The starting design is a helical minibinder of 88 residues with no reliably predicted placement on its target, the bacterial Small redox-active disulfide protein 2. All structures and binding changes here are computed for each variant, not measured.

Target sequence: MQIKILGSGCKKCVTLGENTQAALASLGLEADVLKVTDFAEIAAHGVMSTPALAIDDKVVSVGKVLSADEVAALLKAR

Starting binder: PSFRSKSMRLFGMVEHLIRQMKAGRSAATLQRLFDEISDYPKRAGLPENEVRLLLVMIETFIDDPSPDLFRAIEDEYRRFHARMMAML

Modelled complex:
């Protein structure tokens, strides 16, 4: 499972990354968590607002800093 | 409204936002203007893929302003504008 944090590396993006790691830990899941910071690459994922979260190249959230519980819910629903 | 008239409205909205960014308007003011622009291409049926890079750059500027990023936004706006004009 590959998770991408799409964003320029701002504070919101760091927080989303931390919440994502916390969600994985709470569910006992392992994933490759990648930070995508290049503007052209971010845009190529089809998002217009950051931070964004993608799970196996499926964008599941845009323009929000999801809590660990919200990320966990998205991981369970996949 | 025609594809041309919708495109001209988008140009006006983005140009206004860029002017407000140059003027040093508050992050709250810039964010409100950005939110209006970010939704418009989808509602109007305009090519979202053409404006996507520009919008991500502008959003980043609102969160973390810098002169280098502002110049890059101006350059990308010119390229975006040229691409859209070629579709008219």
């Amino acid at each position: 499972m590959q998770i991408k944090i799409l964003g320029s590396g701002c504070k919101k993006c760091v927080t989303l990354g931390e919440n994502t790691q916390a969600a994985l830990a709470s569910l006992g899941l392992e994933a490759d968590v990648l930070k995508v910071t290049d503007f052209a690459e971010i845009a190529a994922h089809g998002v217009m607002s950051t931070p964004a979260l993608a799970i196996d190249d499926k964008v599941v959230s845009v323009g929000k800093v999801l809590s660990a519980d919200e990320v966990a819910a998205l991981l369970k629903a996949r | 409204p025609s594809f041309r008239s919708k495109s001209m409205r988008l140009f006006g909205m983005v140009e206004h936002l860029i002017r407000q960014m140059k003027a040093g308007r508050s992050a709250a003011t810039l964010q409100r203007l950005f939110d209006e622009i970010s939704d418009y291409p989808k509602r109007a049926g305009l090519p979202e893929n053409e404006v996507r890079l520009l919008l991500v750059m502008i959003e980043t500027f609102i969160d973390d302003p810098s002169p280098d990023l502002f110049r890059a936004i101006e350059d990308e706006y010119r390229r975006f504008h040229a691409r859209m004009m070629a579709m008219l």

Each design makes replacements in the best binder so far, called the parent.

What does E48V+L69F do? Binder Glu48 lies in helix 3 and Leu69 in helix 4, and neither has assignable contacts. The pair is predicted to be neutral, so the parent stays. With more hydrophobic side chains at both positions, the binder still finds no definite placement.

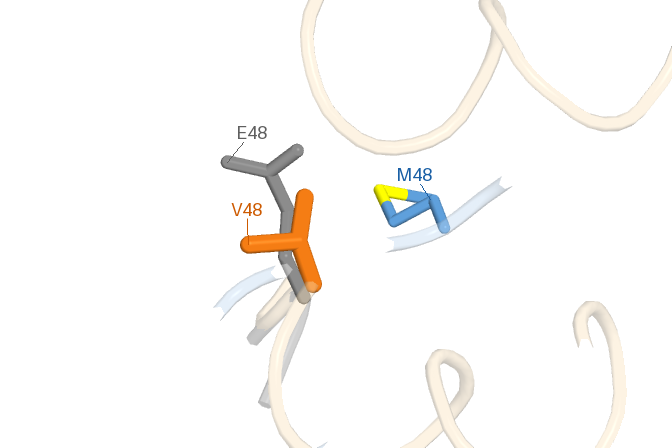
E48V beside target Met48, with the old side chain in gray, the new one in orange and the target residue in blue. Dashes in these pictures mark polar contacts in a single prediction; a bond that most other predictions lack is treated as absent in the text.

How does R52V fare? Binder Arg52, in helix 3, has no established partner in this parent. Computed binding goes down, and arginine stays. Neither version docks reliably, so contacts cannot explain the drop.

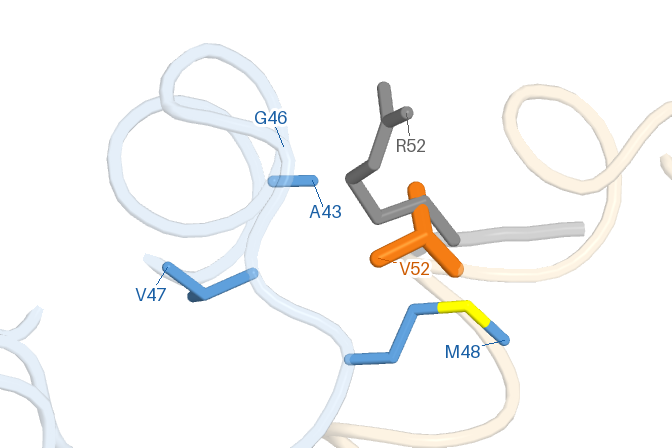
R52V with target Ala43, Gly46, Val47 and Met48.

What follows from S38V+E59Q? Binder Ser38 in helix 2 and Glu59 in helix 3 likewise lack defined contacts. This design scores far above the parent and takes its place. The binder now sits in a definite position: Val38 packs against target Met48, while Gln59 hydrogen-bonds to target Ser49 and rests on Thr50. Valine plausibly suits the nonpolar methionine, and a neutral amide may be easier to bury against this loop than a charge, but the two effects cannot be separated.

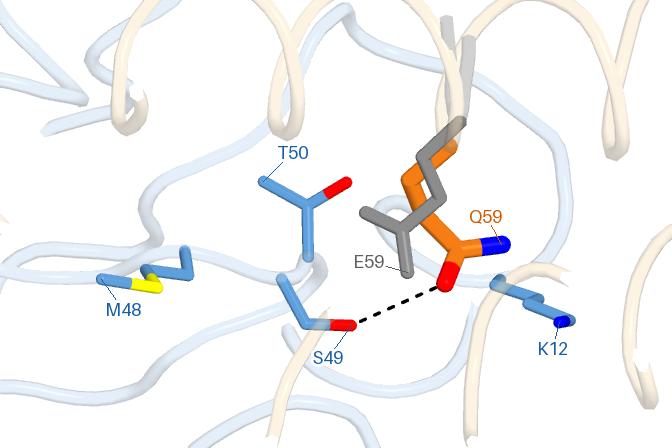
E59Q with target Lys12, Met48, Ser49 and Thr50.

What happens with V51L+R52W? In the new parent, binder Val51 touches target Met48, and Arg52 lies along target Ala43, Gly46, Val47 and Met48. The pair is predicted to be strongly deleterious and is dropped. The binder loses its defined placement, perhaps because a rigid indole cannot follow the surface as arginine does, or because leucine crowds the methionine.

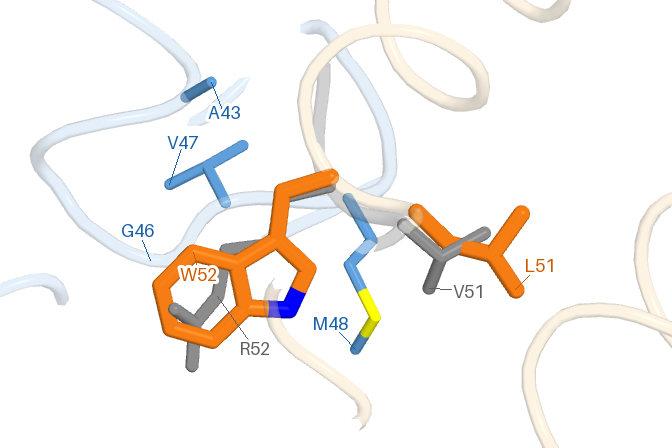
V51L+R52W with target Ala43, Gly46, Val47 and Met48.

How does R52N+D63E compare? Binder Arg52 covers that same patch, while Asp63, farther along helix 3, touches target Cys10 and forms a salt bridge with Lys12. Computed binding goes down sharply, and the parent stands. Asn52 hydrogen-bonds to the backbone of target Ala43 and still meets Met48, but misses Gly46 and Val47. Glu63 keeps the salt bridge but leaves target Cys10. Binder Leu53 and Val56 gain contacts, while Val51 loses its own. Reduced coverage by the shorter asparagine is a likely cost, though either replacement could contribute.

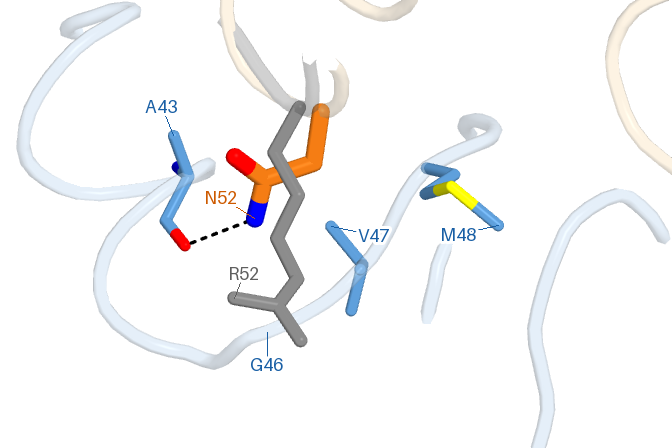
R52N with target Ala43, Gly46, Val47 and Met48.

What is the effect of T60F? Binder Thr60, in helix 3, rests against target Phe39. The replacement is computed to be unfavorable and is not kept. The new ring reaches target Gly7, Ser8, Thr37, Phe39 and Ile42, and binder Asp63 gains a hydrogen bond to target Ser8. However, binder Gln59 loses its hydrogen bond, and Val51 and Asp63 no longer pack against target Met48 and Lys12, respectively. The ring seems to make its contacts by shifting the rest of the helix.

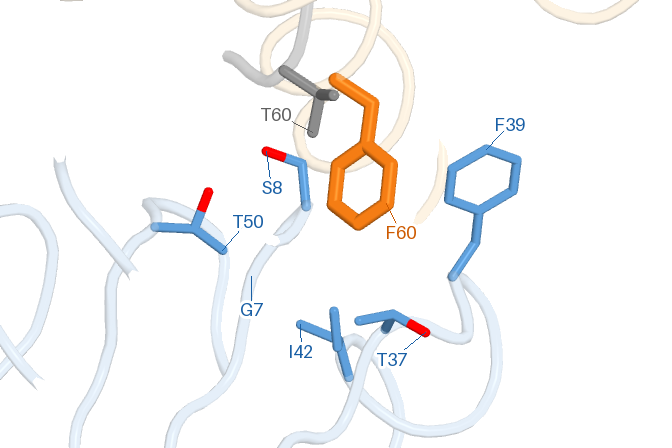
T60F with target Gly7, Ser8, Thr37, Phe39, Ile42 and Thr50.

Where does L53V+D63S land? Binder Leu53 touches target Phe39, and Asp63 engages target Cys10 and Lys12. The design scores far below the parent and is set aside. No dependable arrangement emerges. Valine has less reach than leucine and serine cannot form a salt bridge, so either point of attachment may have weakened.

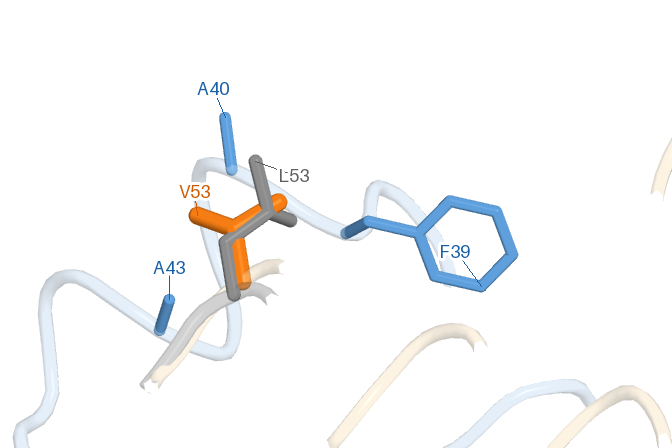
L53V with target Phe39, Ala40 and Ala43.

What about L53N alone? It puts an amide where binder Leu53 meets the ring of target Phe39. The design underperforms in silico by a wide margin, so leucine stays. This single replacement leaves the placement uncertain, suggesting that the aromatic patch needs a nonpolar partner.

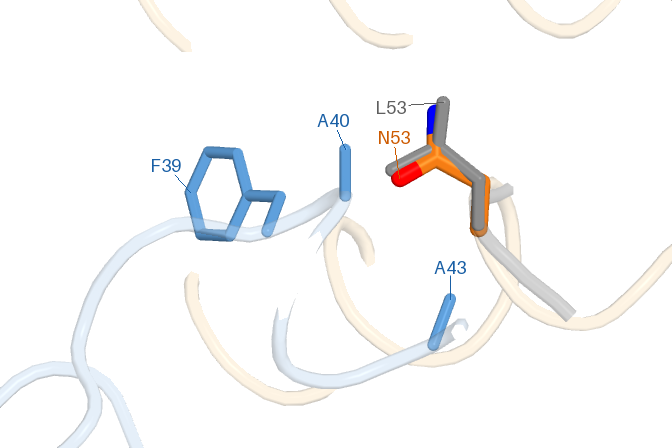
L53N with target Phe39, Ala40 and Ala43.

What comes of V56W+T60H? Binder Val56 sits against target Ile42 and Met48, and Thr60, one turn along, against target Phe39. The pair is computed to be highly unfavorable and is discarded. The binder no longer settles in a clear position. Two rings on this face may keep helix 3 from approaching the target, though neither can be singled out.

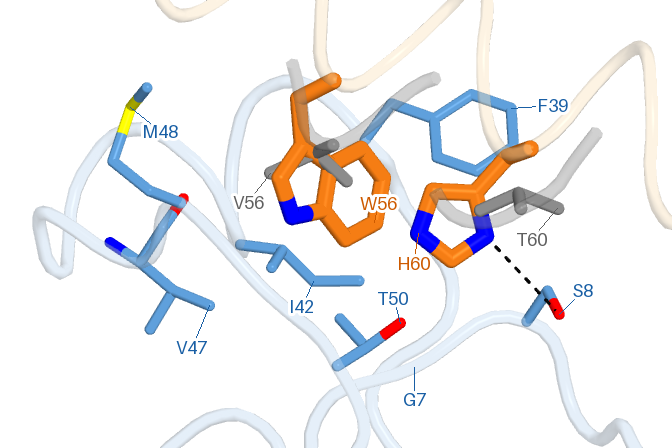
V56W+T60H with target residues including Phe39, Ile42, Val47 and Met48.

How does S7F+Q59N perform? Binder Ser7, in helix 1, has no consistent target contact, while Gln59 bonds to target Ser49 and touches Thr50. The design scores below the parent, which is retained. Phe7 finds no steady partner either. Asn59 makes hydrogen bonds to target Thr50, including its backbone, while binder Val51 loses target Met48. These contacts do not reveal which replacement carries the cost.

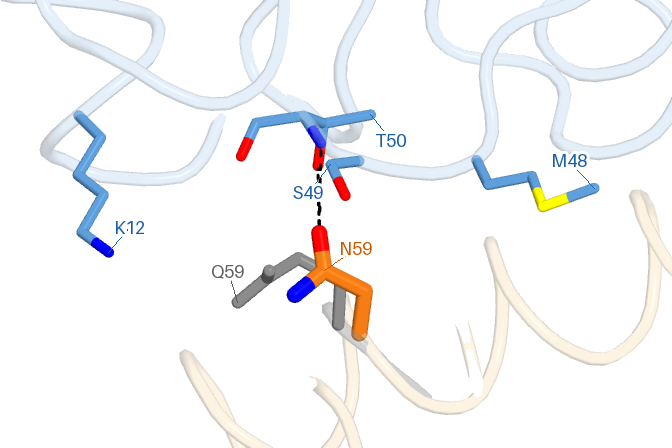
Q59N with target Lys12, Met48, Ser49 and Thr50.

What does V38L+T60Y bring? Binder Val38 contacts target Met48, and Thr60 contacts target Phe39. Computed binding goes down steeply, and neither replacement is kept. The placement becomes unreliable. Crowding by tyrosine would agree with the T60F result, although the longer leucine may also fit poorly.

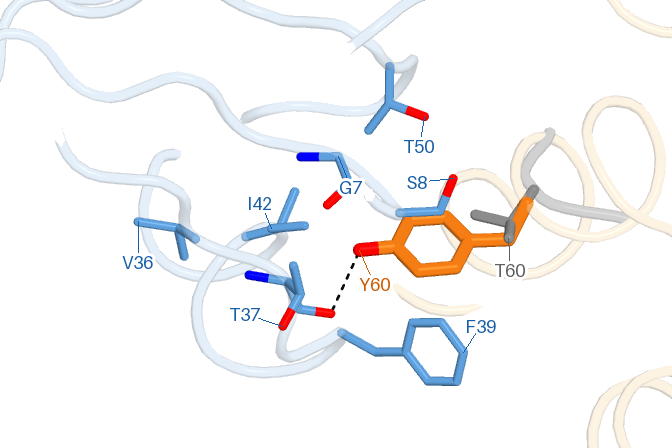
T60Y with target residues including Ser8, Thr37, Phe39 and Ile42.

And what does T60G do? It removes the binder side chain that leans on target Phe39 at this position. The replacement is predicted to be beneficial, and this design becomes the parent. Gly60 only grazes target Ser8 and Phe39. Binder Leu53 now reaches target Ala43, although Gln59 gives up its hydrogen bond to target Ser49. Removing bulk probably lets helix 3 seat better, enough to offset glycine's usual cost to a helix.

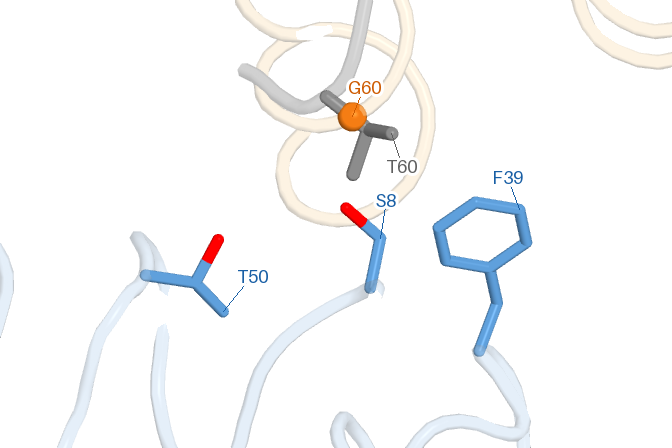
T60G with target Ser8, Phe39 and Thr50.

How does R52A turn out? In this parent, binder Arg52 spans target Ala43, Gly46, Val47 and Met48 and hydrogen-bonds to the Gly46 backbone. The design scores far below the parent, so arginine remains. Alanine merely brushes target Ala43, Val47 and Met48, and binder Phe34 loses contact with target Ser49. Arginine's long, flexible chain and polar tip appear to matter, consistent with the designs carrying valine, tryptophan or asparagine here.

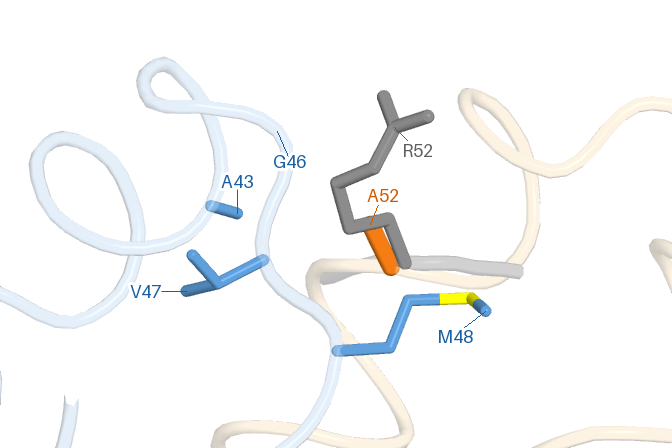
R52A with target Ala43, Gly46, Val47 and Met48.

What results from F34H? Binder Phe34, in helix 2, lies against target Ser49. Computed binding goes up, and the replacement is carried forward. His34 preserves that contact and adds a hydrogen bond to the backbone of target Met48. A ring with polar nitrogens likely suits the exposed loop backbone better than a purely hydrocarbon one.

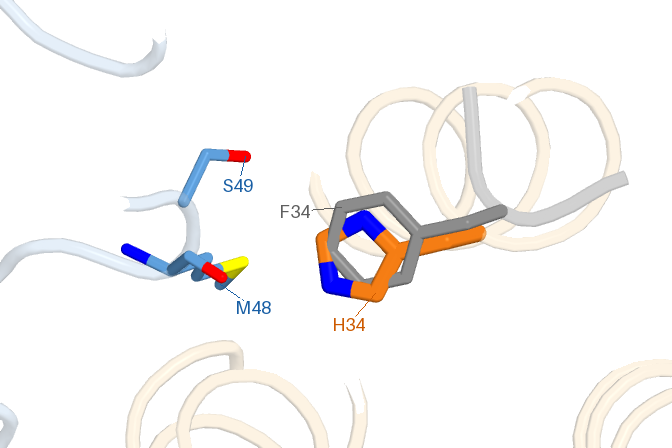
F34H with target Met48 and Ser49.

How does P41V+Q59N fare? Binder Pro41, in helix 2, has no regular partner on the target, and Gln59 touches target Thr50. The design outperforms the parent in silico and succeeds it. Val41 lightly contacts target Met48, while Asn59 packs against target Thr50 and bonds to its backbone. Binder Lys42 gains contact with target Met48, and binder Val56 with target Val47. Removing proline may regularize helix 2, and the backbone bond may help. Since Q59N also appeared in a lower-scoring design, with another partner and parent, its own contribution is unresolved.

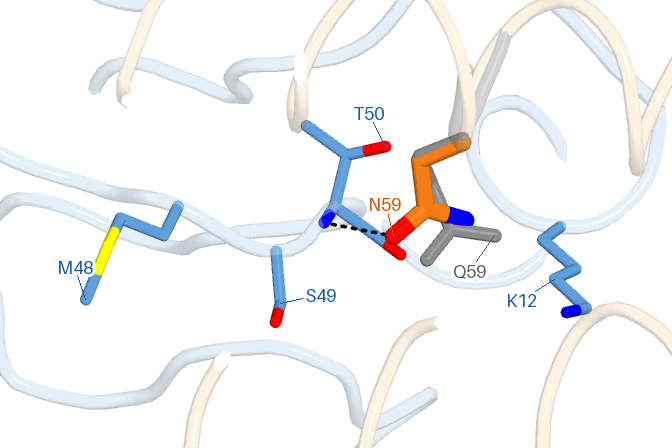
Q59N with target Lys12, Met48, Ser49 and Thr50.

What happens with V41E? Binder Val41 is just within reach of target Met48. The replacement is predicted to be deleterious, and valine stays. Glu41 packs more fully against that methionine, but binder Asn59 loses its packing against target Thr50. A charge beside a nonpolar side chain may cost more than the added contact returns.

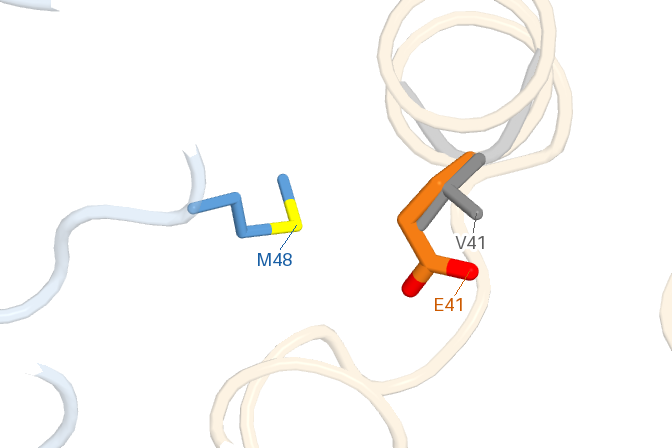
V41E with target Met48.

The best design overall carries F34H+S38V+P41V+E59N+T60G relative to the start. It scores far above the starting design and has a confidently predicted interface.

Its sequence: PSFRSKSMRLFGMVEHLIRQMKAGRSAATLQRLHDEIVDYVKRAGLPENEVRLLLVMINGFIDDPSPDLFRAIEDEYRRFHARMMAML

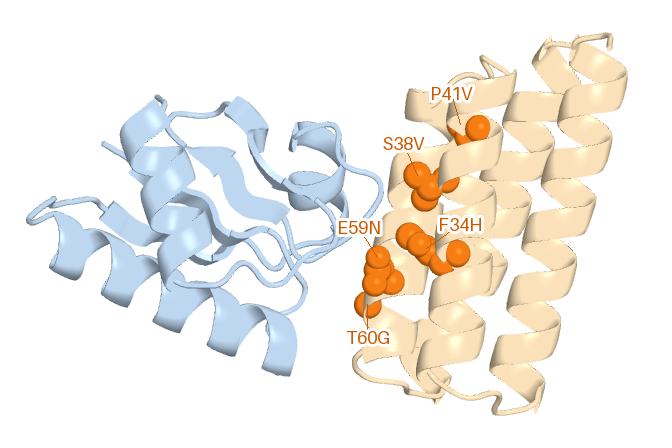
The whole final complex, with the target in pale blue, the binder in pale orange and side chains that differ from the start as orange spheres.

The predictions favor a binder that lays helix 3 across the target's nonpolar surface from Phe39 to Met48, with helix 2 alongside. Binder Leu53, Val56, Met57 and Leu69 gather around target Phe39. Target Met48 is surrounded by binder Val38, Leu55 and Val56, together with Lys42, Glu48 and Arg52. Single replacements give the clearest preferences: hydrophobic leucine at binder position 53, long and flexible arginine at 52, minimal bulk at 60, a hydrogen-bonding ring at 34, and valine over glutamate at 41.

Polar contacts complete the modelled interface, with a neutral amide at binder position 59 facing target Thr50 and aspartate at 63 pairing with target Lys12. These choices, like valine at 38 and 56, rest on paired replacements and are less certain. The predictions disfavor rings at binder position 60, shorter side chains at 52 and a polar amide at 53. They also caution against adding contact at one position when it disturbs the fit elsewhere.